The target was an HNH endonuclease from Pseudomonadota, or possibly a single domain of one, and the binder was an antibody Fv. The site combined a looped stretch near the target's N-terminus, a short piece of strand and a helical surface further along the chain.

The target's sequence was: MSDPLASQPCPLCGRPLGTVNIDRHHLIPKTFKGKEQFPIHKICHRKIHSAFTERELLNTYHTWEALRAHEDIRAFIAWVARKPPDFYTRTYTANSKKARR

The starting antibody's sequence was: VH: EVQLVESGGGVVQPGRSLRLSCAASGFIFGTFQMHWVRQAPGKGLEWVAVIWSDGITKYYADSVKGRFTISRDNSKSTLYLQMNNLRAEDTAVYYCARMDFYVNPSTASIIYALKYWGQGTLVTVSS VL: QSVLTQPPSVSAAPGQKVTISCSGSSSNMGTRGISWYQQLPGTAPKLLIYDNSNRPSGIPDRFSGSKSGTSATLGITGLQTGDEADYYCGTTDSRGNTVVFGGGTKLTVL

The predicted pose of the binder on its target:
């Protein structure tokens, strides 16, 4: 029997969530009283927070559609598309994404 | 096990209102764009409306703007279509559908397609 | 109104091959991925092809798709009587906000 959660698509990358390396993401940051959270791959969650400040998440990138439309996110999604669902590495870093704040 | 089940169709007179529901199960409803698509008897598919996962961002076909309102309740995994001031040309089977996305890894493009459809509910608008 | 043009009908015998065309413009078809949907009589549409040529899981490889410029083609080989259906091409904008369907093609298997 497959795990029903494991077969759910990740809201950022579209790959199945798998069984390990799963985080939860607040589209509206918890700092700004966002309550709803969604399961997401750990590597995808890290990419979101490395690419955007909490203010940017609040003001602009508070939807899955806006996140996926961003050029750096699209490049990341294309890169991870070939990886297995439980794939995780701490080292995916684009030179342009260093925290600006 | 993705399931989408529409309800609320029926026979109504022109100028009246109906509210359609779509009960979703087998997936995390709040992560998907949801759409309504309709099909008049013997005719082709016509896209009607979309609502984003945020429940706020919405778009409508020109034929229904100002008369139809799409909404969702993510806590109940339910999509709605409020149809006001109905006309004979609104007679159709109404489908709810889940929009899925796919990645082209060569181009980094995001491609959307309507992956899962409900069985439809018939709305008949006649005197 | 549909901005994607399909022939209203096509037909072929069991075992044969058929193609169904879908024509658009650069704005609705140029760089956009084309989807194809099958609607068997009395049923909801079913996704056959996305991104021009990709089959979702469960779609047999006798269904194929291609796109060149503003024209797309659905190919069906080894026709079966169960393939008798209406077929629609479709496109979406870059954020999935609007969907445009072709007018549909009725396939008859004689």
């Amino acid at each position: 029997m497959s795990d029903p959660l494991a077969s759910q698509p990740c809201p950022l990358c579209g790959r199945p969530l798998g069984t390990v390396n799963i985080d939860r993401h607040h589209l509206i940051p918890k700092t700004f009283k966002g309550k709803e959270q969604f399961p997401i791959h750990k590597i995808c969650h890290r990419k979101i927070h490395s690419a955007f400040t909490e203010r940017e998440l609040l003001n602009t990138y508070h939807t899955w559609e806006a996140l996926r439309a961003h050029e750096d996110i699209r490049a990341f999604i294309a890169w991870v598309a070939r990886k297995p669902p439980d794939f995780y590495t701490r080292t995916y870093t684009a030179n342009s994404k260093k925290a600006r704040r | 096990e993705v399931q989408l089940v529409e309800s609320g169709g029926g026979v109504v007179q022109p100028g009246r209102s109906l509210r359609l529901s779509c009960a979703a199960s087998g997936f995390i409803f709040g992560t998907f764009q949801m759409h309504w698509v309709r099909q008049a008897p013997g005719k082709g598919l016509e896209w009607v409306a979309v609502i984003w996962s945020d429940g706020i961002t919405k778009y409508y076909a020109d034929s229904v703007k100002g008369r139809f309102t799409i909404s969702r309740d993510n806590s109940k995994s339910t999509l709605y279509l409020q149809m006001n001031n109905l006309r004979a040309e609104d007679t159709a089977v109404y489908y709810c559908a889940r929009m899925d996305f796919y990645v082209n890894p060569s181009t980094a493009s995001i491609i959307y397609a309507l992956k899962y459809w409900g069985q439809g509910t018939l709305v008949t608008v006649s005197s | 109104q549909s901005v994607l043009t399909q022939p209203p009908s096509v037909s072929a015998a069991p075992g044969q091959k058929v193609t169904i065309s879908c024509s658009g413009s650069s704005s609705n078809m140029g760089t956009r991925g084309i989807s194809w949907y099958q609607q068997l009589p009395g049923t909801a549409p079913k996704l056959l092809i996305y991104d021009n040529s990709n089959r979702p899981s469960g779609i047999p490889d006798r269904f194929s798709g291609s796109k060149s410029g503003t024209s797309a083609t659905l190919g069906i080989t080894g026709l079966q009587t169960g393939d008798e259906a209406d077929y629609y091409c479709g496109t979406t904008d870059s954020r999935g906000n609007t969907v445009v369907f072709g007018g549909g093609t009725k396939l008859t298997v004689l």

Residues were numbered sequentially along each chain, not by an antibody scheme. Every structure and outcome here came from a model's prediction, and none from an experiment.

At the outset, the heavy chain made all the steady contacts. Its CDR-H1 lay along target Gln8, Pro9, Pro11, Phe38 and Pro39 and reached Glu65, while CDR-H2 met Thr63 and Glu65. CDR-H3 covered target Pro11 through Gly14, along with Arg68, Arg74 and Ile77. In each round, a script mutated the best design so far, which I will call the parent.

In the first round, heavy-chain Phe27Arg gave a poorer predicted binder than the parent. The phenylalanine, in CDR-H1, had only grazed target Gln8, and the arginine only grazed Leu5. The larger changes were nearby: heavy-chain Gly26 and Ile28 lost their backbone hydrogen bonds to Gln8, and Thr31 came off Phe38. The aromatic ring may therefore have mattered mostly for holding the loop in shape.

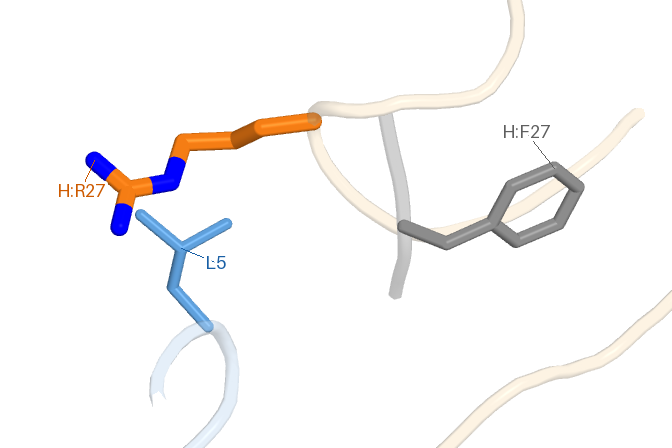
Heavy-chain Phe27Arg near target Leu5, with the old binder laid onto the new pose, the old side chain in gray, the new one in orange and the target in blue. Dashes in these pictures mark polar contacts in a single prediction; some don't hold up in repeat predictions, and the text doesn't count them.

Round two, heavy-chain Asp54Ser, scored level with the parent, which was retained. In CDR-H2, the aspartate had rested against target Thr63, and the smaller serine hardly reached it. The hydrogen bond from heavy-chain Tyr112 to target Arg68 also disappeared. Apparently neither that bond nor the aspartate's charge was essential.

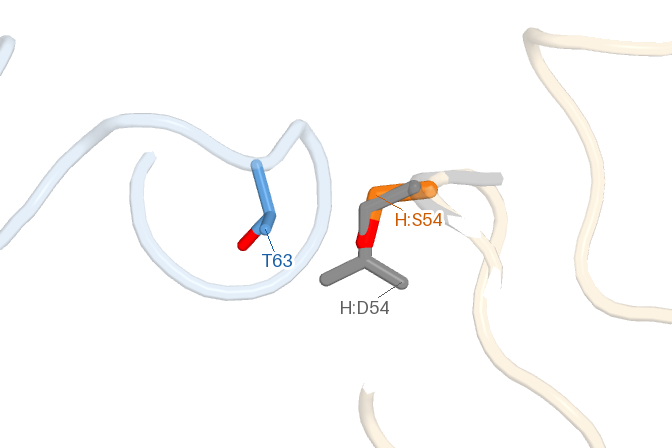
Heavy-chain Asp54Ser beside target Thr63.

With heavy-chain Asn104Ser, in round three, the antibody became far less likely to bind, by the model. This CDR-H3 asparagine had merely brushed target Ala78, yet the variant could not be placed on the target with confidence. The contacts did not explain so large an effect, though asparagine often supports turns and might have done so here.

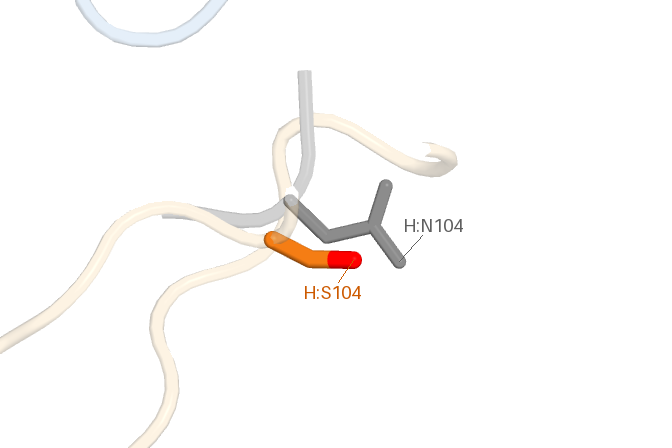
Heavy-chain Asn104Ser laid onto the parent's pose, with no target residue close enough to be drawn.

Round four brought heavy-chain Thr31Val + Phe32Trp, a pair expected to reduce affinity. In CDR-H1, the valine sat against target Pro11 and Phe38 as the threonine had, and the tryptophan took over the contact with Pro9. Meanwhile heavy-chain Ile28 lost its backbone bond to Gln8, and Tyr112 its bond to Arg68. The more hydrophobic, bulkier pair found no new partners and may have nudged the loop, but the blame could not be divided.

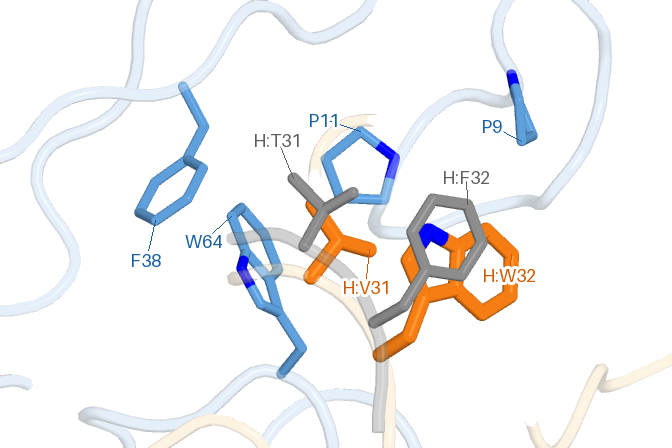
Heavy-chain Thr31Val + Phe32Trp with target Pro9, Pro11, Phe38 and Trp64.

In round five, heavy-chain Ser53Thr + Tyr112Phe scored far below the parent. The CDR-H2 serine had lightly touched target Trp64 and Glu65, and the CDR-H3 tyrosine had hydrogen-bonded to Arg68. The variant had no reliable pose to inspect. Phenylalanine lacks the hydroxyl for that bond, but round two had lost the bond harmlessly. Crowding by threonine's extra methyl group was another possibility, although neither mutation was tested alone.

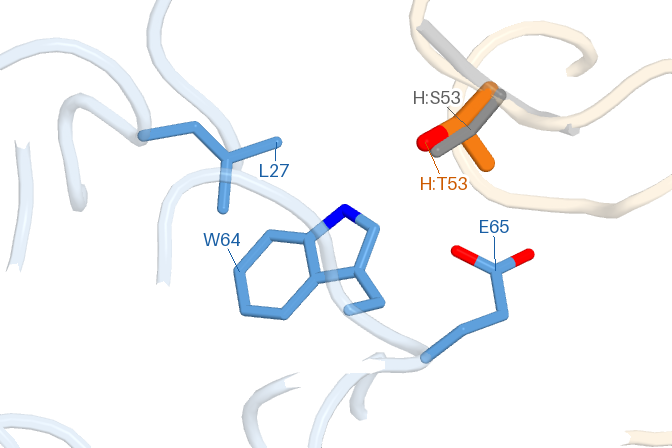
Heavy-chain Ser53Thr laid onto the parent's pose, near target Leu27, Trp64 and Glu65.

Heavy-chain Phe27Leu + Val103Ser, in round six, made a poorer predicted binder. The antibody also settled into a different pose. Position 27 went from skimming target Gln8 to skimming Glu65. In CDR-H3, Val103 had lain against Ile77, whereas the serine ended up against Arg24, Gln37 and Phe38, with a backbone-to-backbone hydrogen bond to Gln37. Losing either the ring or the nonpolar valine could have loosened the original arrangement.

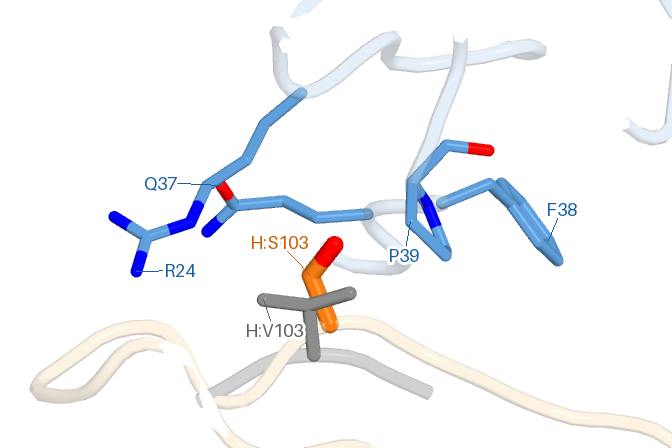
Heavy-chain Val103Ser with target Arg24, Gln37, Phe38 and Pro39, the old binder laid onto the new pose.

Round seven combined heavy-chain Ala108Pro + light-chain Ser94Gly and left predicted affinity about where it was. The CDR-H3 alanine had touched target Arg74 and made a backbone hydrogen bond to it, while the proline leaned on Ala78 instead. Heavy-chain Ile110 gained Ile77, but Phe101 lost Pro11 and Tyr112 lost its bond to Arg68, so gains and losses may have cancelled. The light-chain position, in CDR-L3, had no steady contact either way. Neither mutation was kept.

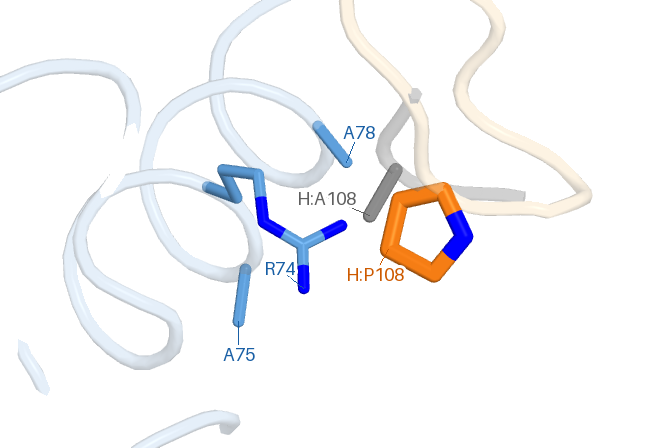
Heavy-chain Ala108Pro with target Arg74, Ala75 and Ala78.

In round eight, heavy-chain Ile110Leu produced a better predicted binder. The isoleucine in CDR-H3 had packed against target Arg74, and the leucine reached Arg68 as well. Elsewhere, heavy-chain Thr31 gained Trp64, while Trp52 let go of Thr63, and Phe101 of Pro11 and Leu12. Leucine is the same size as isoleucine but branches further from the backbone, which plausibly fitted it better against the arginines, whose long stems offer nonpolar surface. This design became the parent.

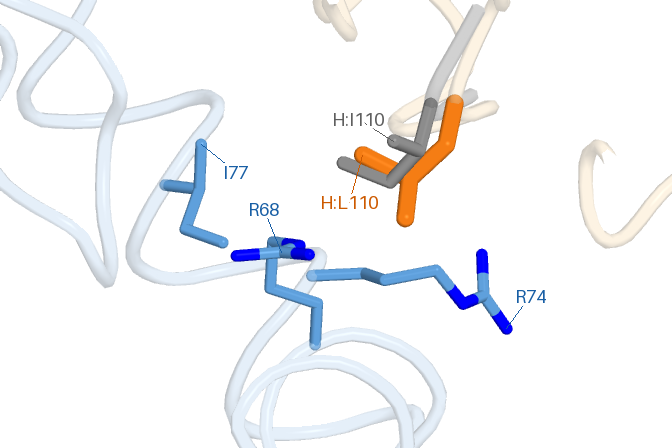
Heavy-chain Ile110Leu with target Arg68, Arg74 and Ile77.

Round nine, heavy-chain Gly30Val + Phe101Lys, was expected to reduce affinity sharply. The CDR-H1 glycine had been just within reach of target Phe38 and Trp64, and the CDR-H3 phenylalanine had covered Cys13, Gly14 and Arg68. The model found no convincing pose for the variant. Lysine would replace a broad ring with a positive charge beside an arginine, and valine would add bulk and restrict a flexible backbone. Either could have been responsible.

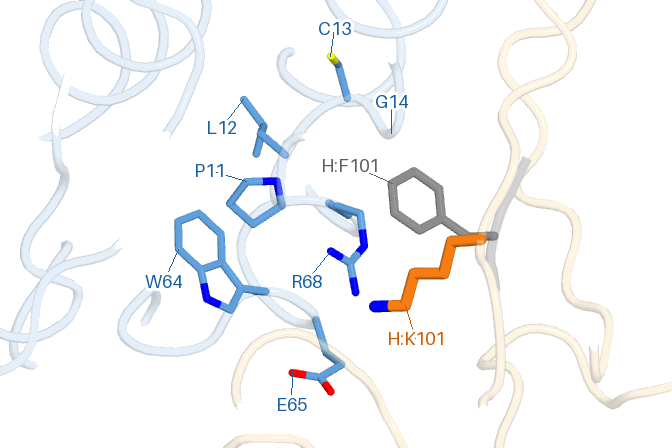
Heavy-chain Phe101Lys laid onto the parent's pose, among target Pro11, Leu12, Cys13, Gly14, Trp64, Glu65 and Arg68.

For round ten, heavy-chain Ile28Val + Ser53Glu left the antibody much less likely to bind, by the model. In the parent, Ile28 had packed against target Gln8 and Pro39 and bonded to Gln8 through the backbone, while Ser53 had made backbone and side-chain hydrogen bonds with Glu65. No trustworthy pose remained. A glutamate facing Glu65 would invite repulsion, and both larger replacements for Ser53 had now accompanied a lost pose. That suggested a need for a small residue, though each had come with another mutation.

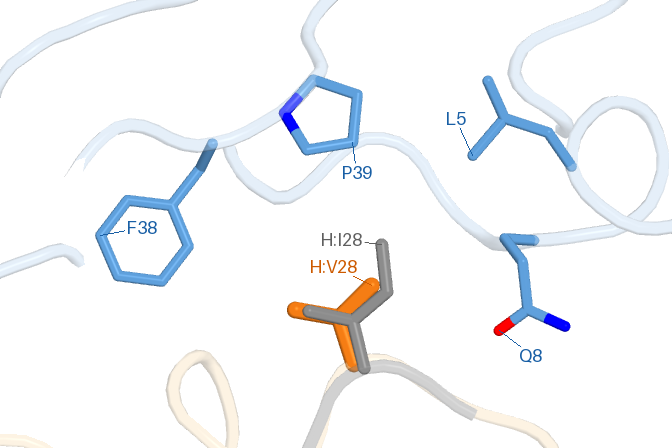
Heavy-chain Ile28Val laid onto the parent's pose, near target Leu5, Gln8, Phe38 and Pro39.

Heavy-chain Ile28Ser, on its own in round eleven, scored below the parent. The isoleucine's packing on target Gln8 and Pro39 gave way to faint contact with Gln8 and Phe38. Its backbone bond to Gln8 went too, as did that of heavy-chain Gly26. I inferred that a sizeable hydrophobic side chain helped seat this backbone against the target.

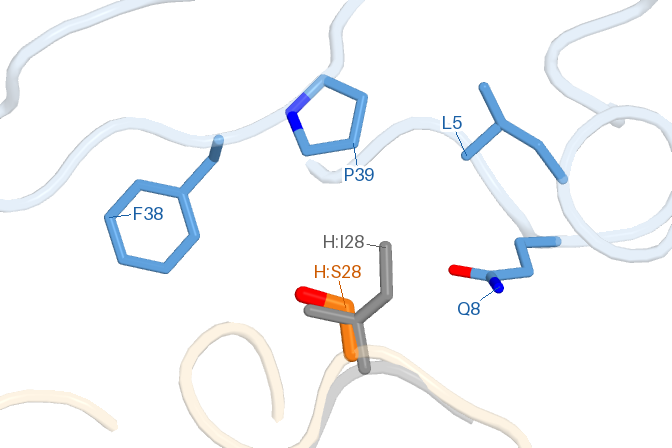
Heavy-chain Ile28Ser with target Leu5, Gln8, Phe38 and Pro39.

Round twelve tried heavy-chain Ser106Asp, which was neither a better nor a poorer predicted binder. The CDR-H3 serine had no steady partner, and the aspartate formed a salt bridge with target Arg82. An exposed charge pair often gains little over the same groups in water, which may be why the parent stood.

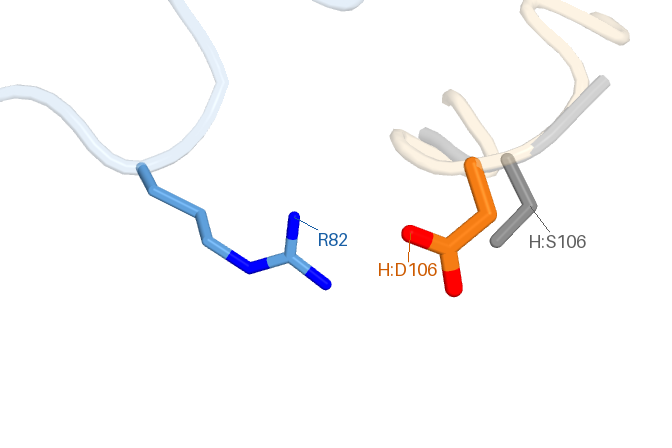
Heavy-chain Ser106Asp with target Arg82.

In round thirteen, heavy-chain Gln33Met + Ile111Thr was expected to enhance affinity. Methionine in CDR-H1 lay against target Glu65, as glutamine had, and position 111 in CDR-H3 stayed without steady contact. Heavy-chain Ala108 stopped packing on Arg74 but kept its backbone bond. These contacts did not account for the gain. Methionine might have suited the glutamate's aliphatic stem, or threonine might have helped the loop indirectly. Both mutations went forward in the new parent.

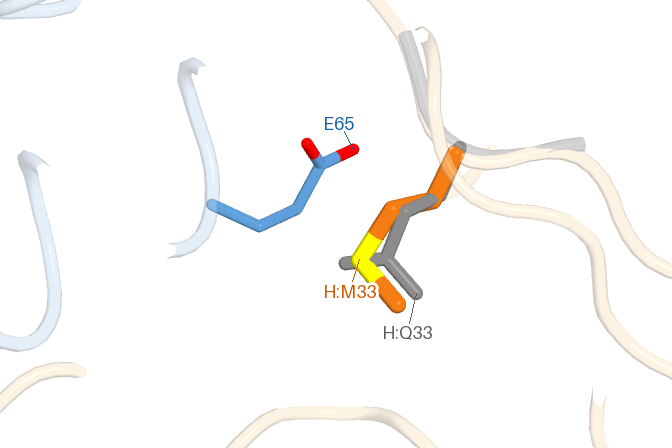
Heavy-chain Gln33Met against target Glu65.

Round fourteen, heavy-chain Pro105Ala + Leu110Phe, yielded a poorer predicted binder. The CDR-H3 proline had sat on target Ala81, and the alanine met Arg82 instead. Phenylalanine kept the leucine's contacts with Arg68 and Arg74 and added Ile77, but heavy-chain Ala108 lost its backbone bond to Arg74. The bigger ring or the loss of proline's rigidity may have shifted the loop.

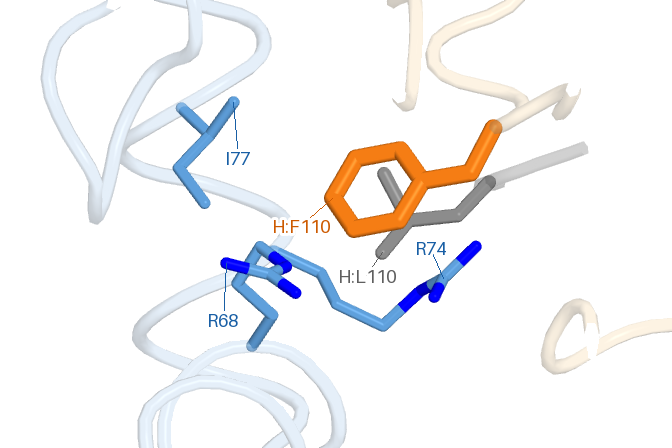
Heavy-chain Leu110Phe with target Arg68, Arg74 and Ile77.

Heavy-chain Ser106Asp returned in round fifteen and scored about the same as the newer parent. Again an unengaged serine became an aspartate paired with target Arg82, and again it was not kept. The salt bridge appeared to add little in either background.

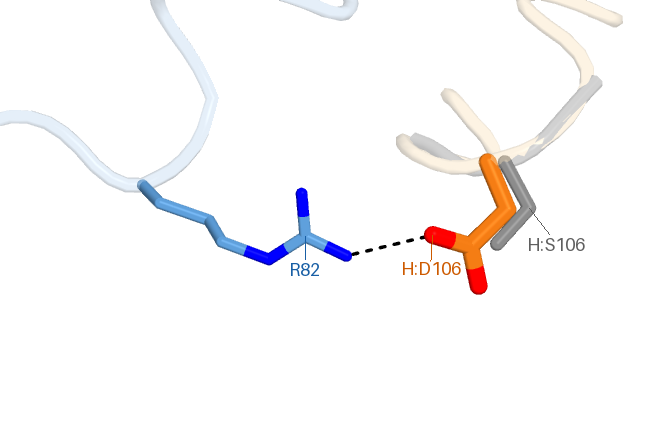
Heavy-chain Ser106Asp in the newer parent, with target Arg82.

In round sixteen, heavy-chain Val103Asn made binding less likely, by the model. Valine had covered target Ile77 and Ala78, whereas asparagine held only Ile77, and heavy-chain Ala108 lost its backbone bond to Arg74. A polar amide was probably a poor match for this nonpolar helical patch, consistent with the serine variant in round six.

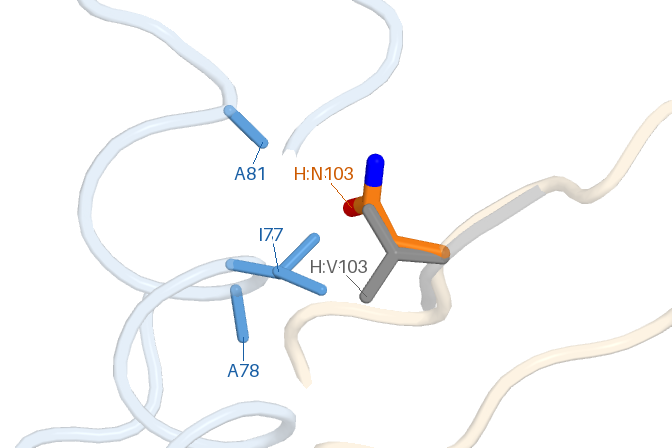
Heavy-chain Val103Asn with target Ile77, Ala78 and Ala81.

Round seventeen, heavy-chain Trp52Arg, scored far below the parent. Both side chains at this CDR-H2 position packed against target Glu65, but the arginine formed no salt bridge despite its opposite charge. Heavy-chain Leu110 also lost Arg74. These modest changes did not fully explain the drop, though the broad, rigid indole may have braced the binding surface.

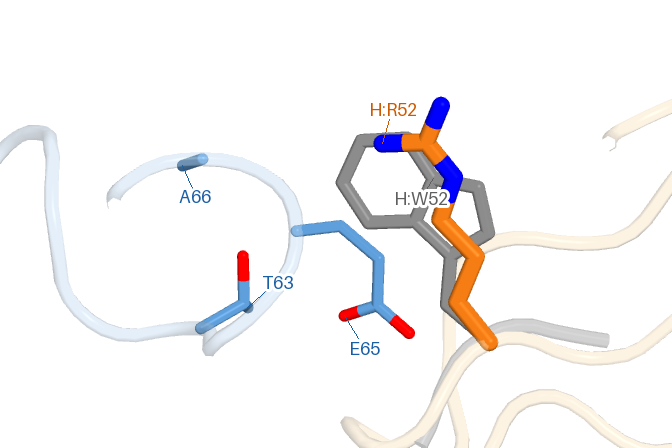
Heavy-chain Trp52Arg with target Thr63, Glu65 and Ala66.

The best design overall was thus the one from round thirteen, carrying heavy-chain Gln33Met + Ile110Leu + Ile111Thr. It was a better predicted binder than the starting antibody, and its interface was modelled with confidence.

Its sequence was: VH: EVQLVESGGGVVQPGRSLRLSCAASGFIFGTFMMHWVRQAPGKGLEWVAVIWSDGITKYYADSVKGRFTISRDNSKSTLYLQMNNLRAEDTAVYYCARMDFYVNPSTASLTYALKYWGQGTLVTVSS VL: QSVLTQPPSVSAAPGQKVTISCSGSSSNMGTRGISWYQQLPGTAPKLLIYDNSNRPSGIPDRFSGSKSGTSATLGITGLQTGDEADYYCGTTDSRGNTVVFGGGTKLTVL

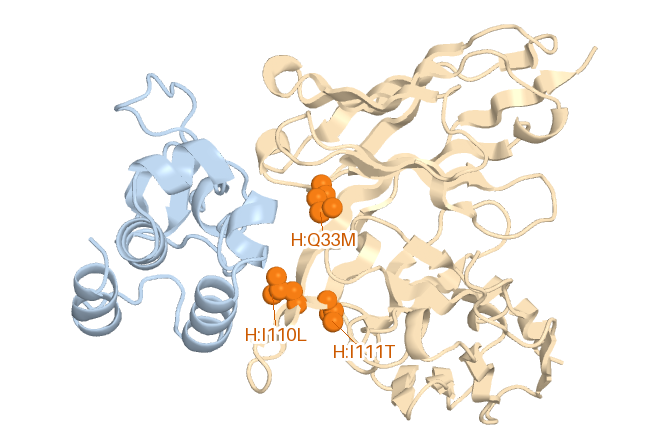
The whole final complex, with the target in pale blue, the binder in pale orange and the side chains that differ from the start as orange spheres.

So what did this target want? The predictions favored a heavy chain that held the N-terminal loop and the helices together. In CDR-H1, that meant backbone bonds from Gly26 and Ile28 to target Gln8, apparently supported by aromatic Phe27 and hydrophobic Ile28, with Thr31 and Phe32 against the target's prolines. Around target Glu65, they favored the ring of heavy-chain Trp52, a small hydrogen-bonding Ser53, and Met33, whose gain was shared with Thr111.

In CDR-H3, they favored Phe101 over target Cys13, Gly14 and Arg68, nonpolar Val103 on Ile77 and Ala78, and, most clearly, Leu110 against Arg68 and Arg74. Asn104 was best left alone, and probably Pro105 too, while heavy-chain positions 54 and 106 tolerated the swaps tried. The things to avoid were arginine in place of the aromatics at 27 and 52, polar residues at 28 and 103, and, less certainly, lysine at 101 or added bulk at 53. An extra salt bridge did not raise predicted affinity, and well-fitted nonpolar side chains appeared to matter more.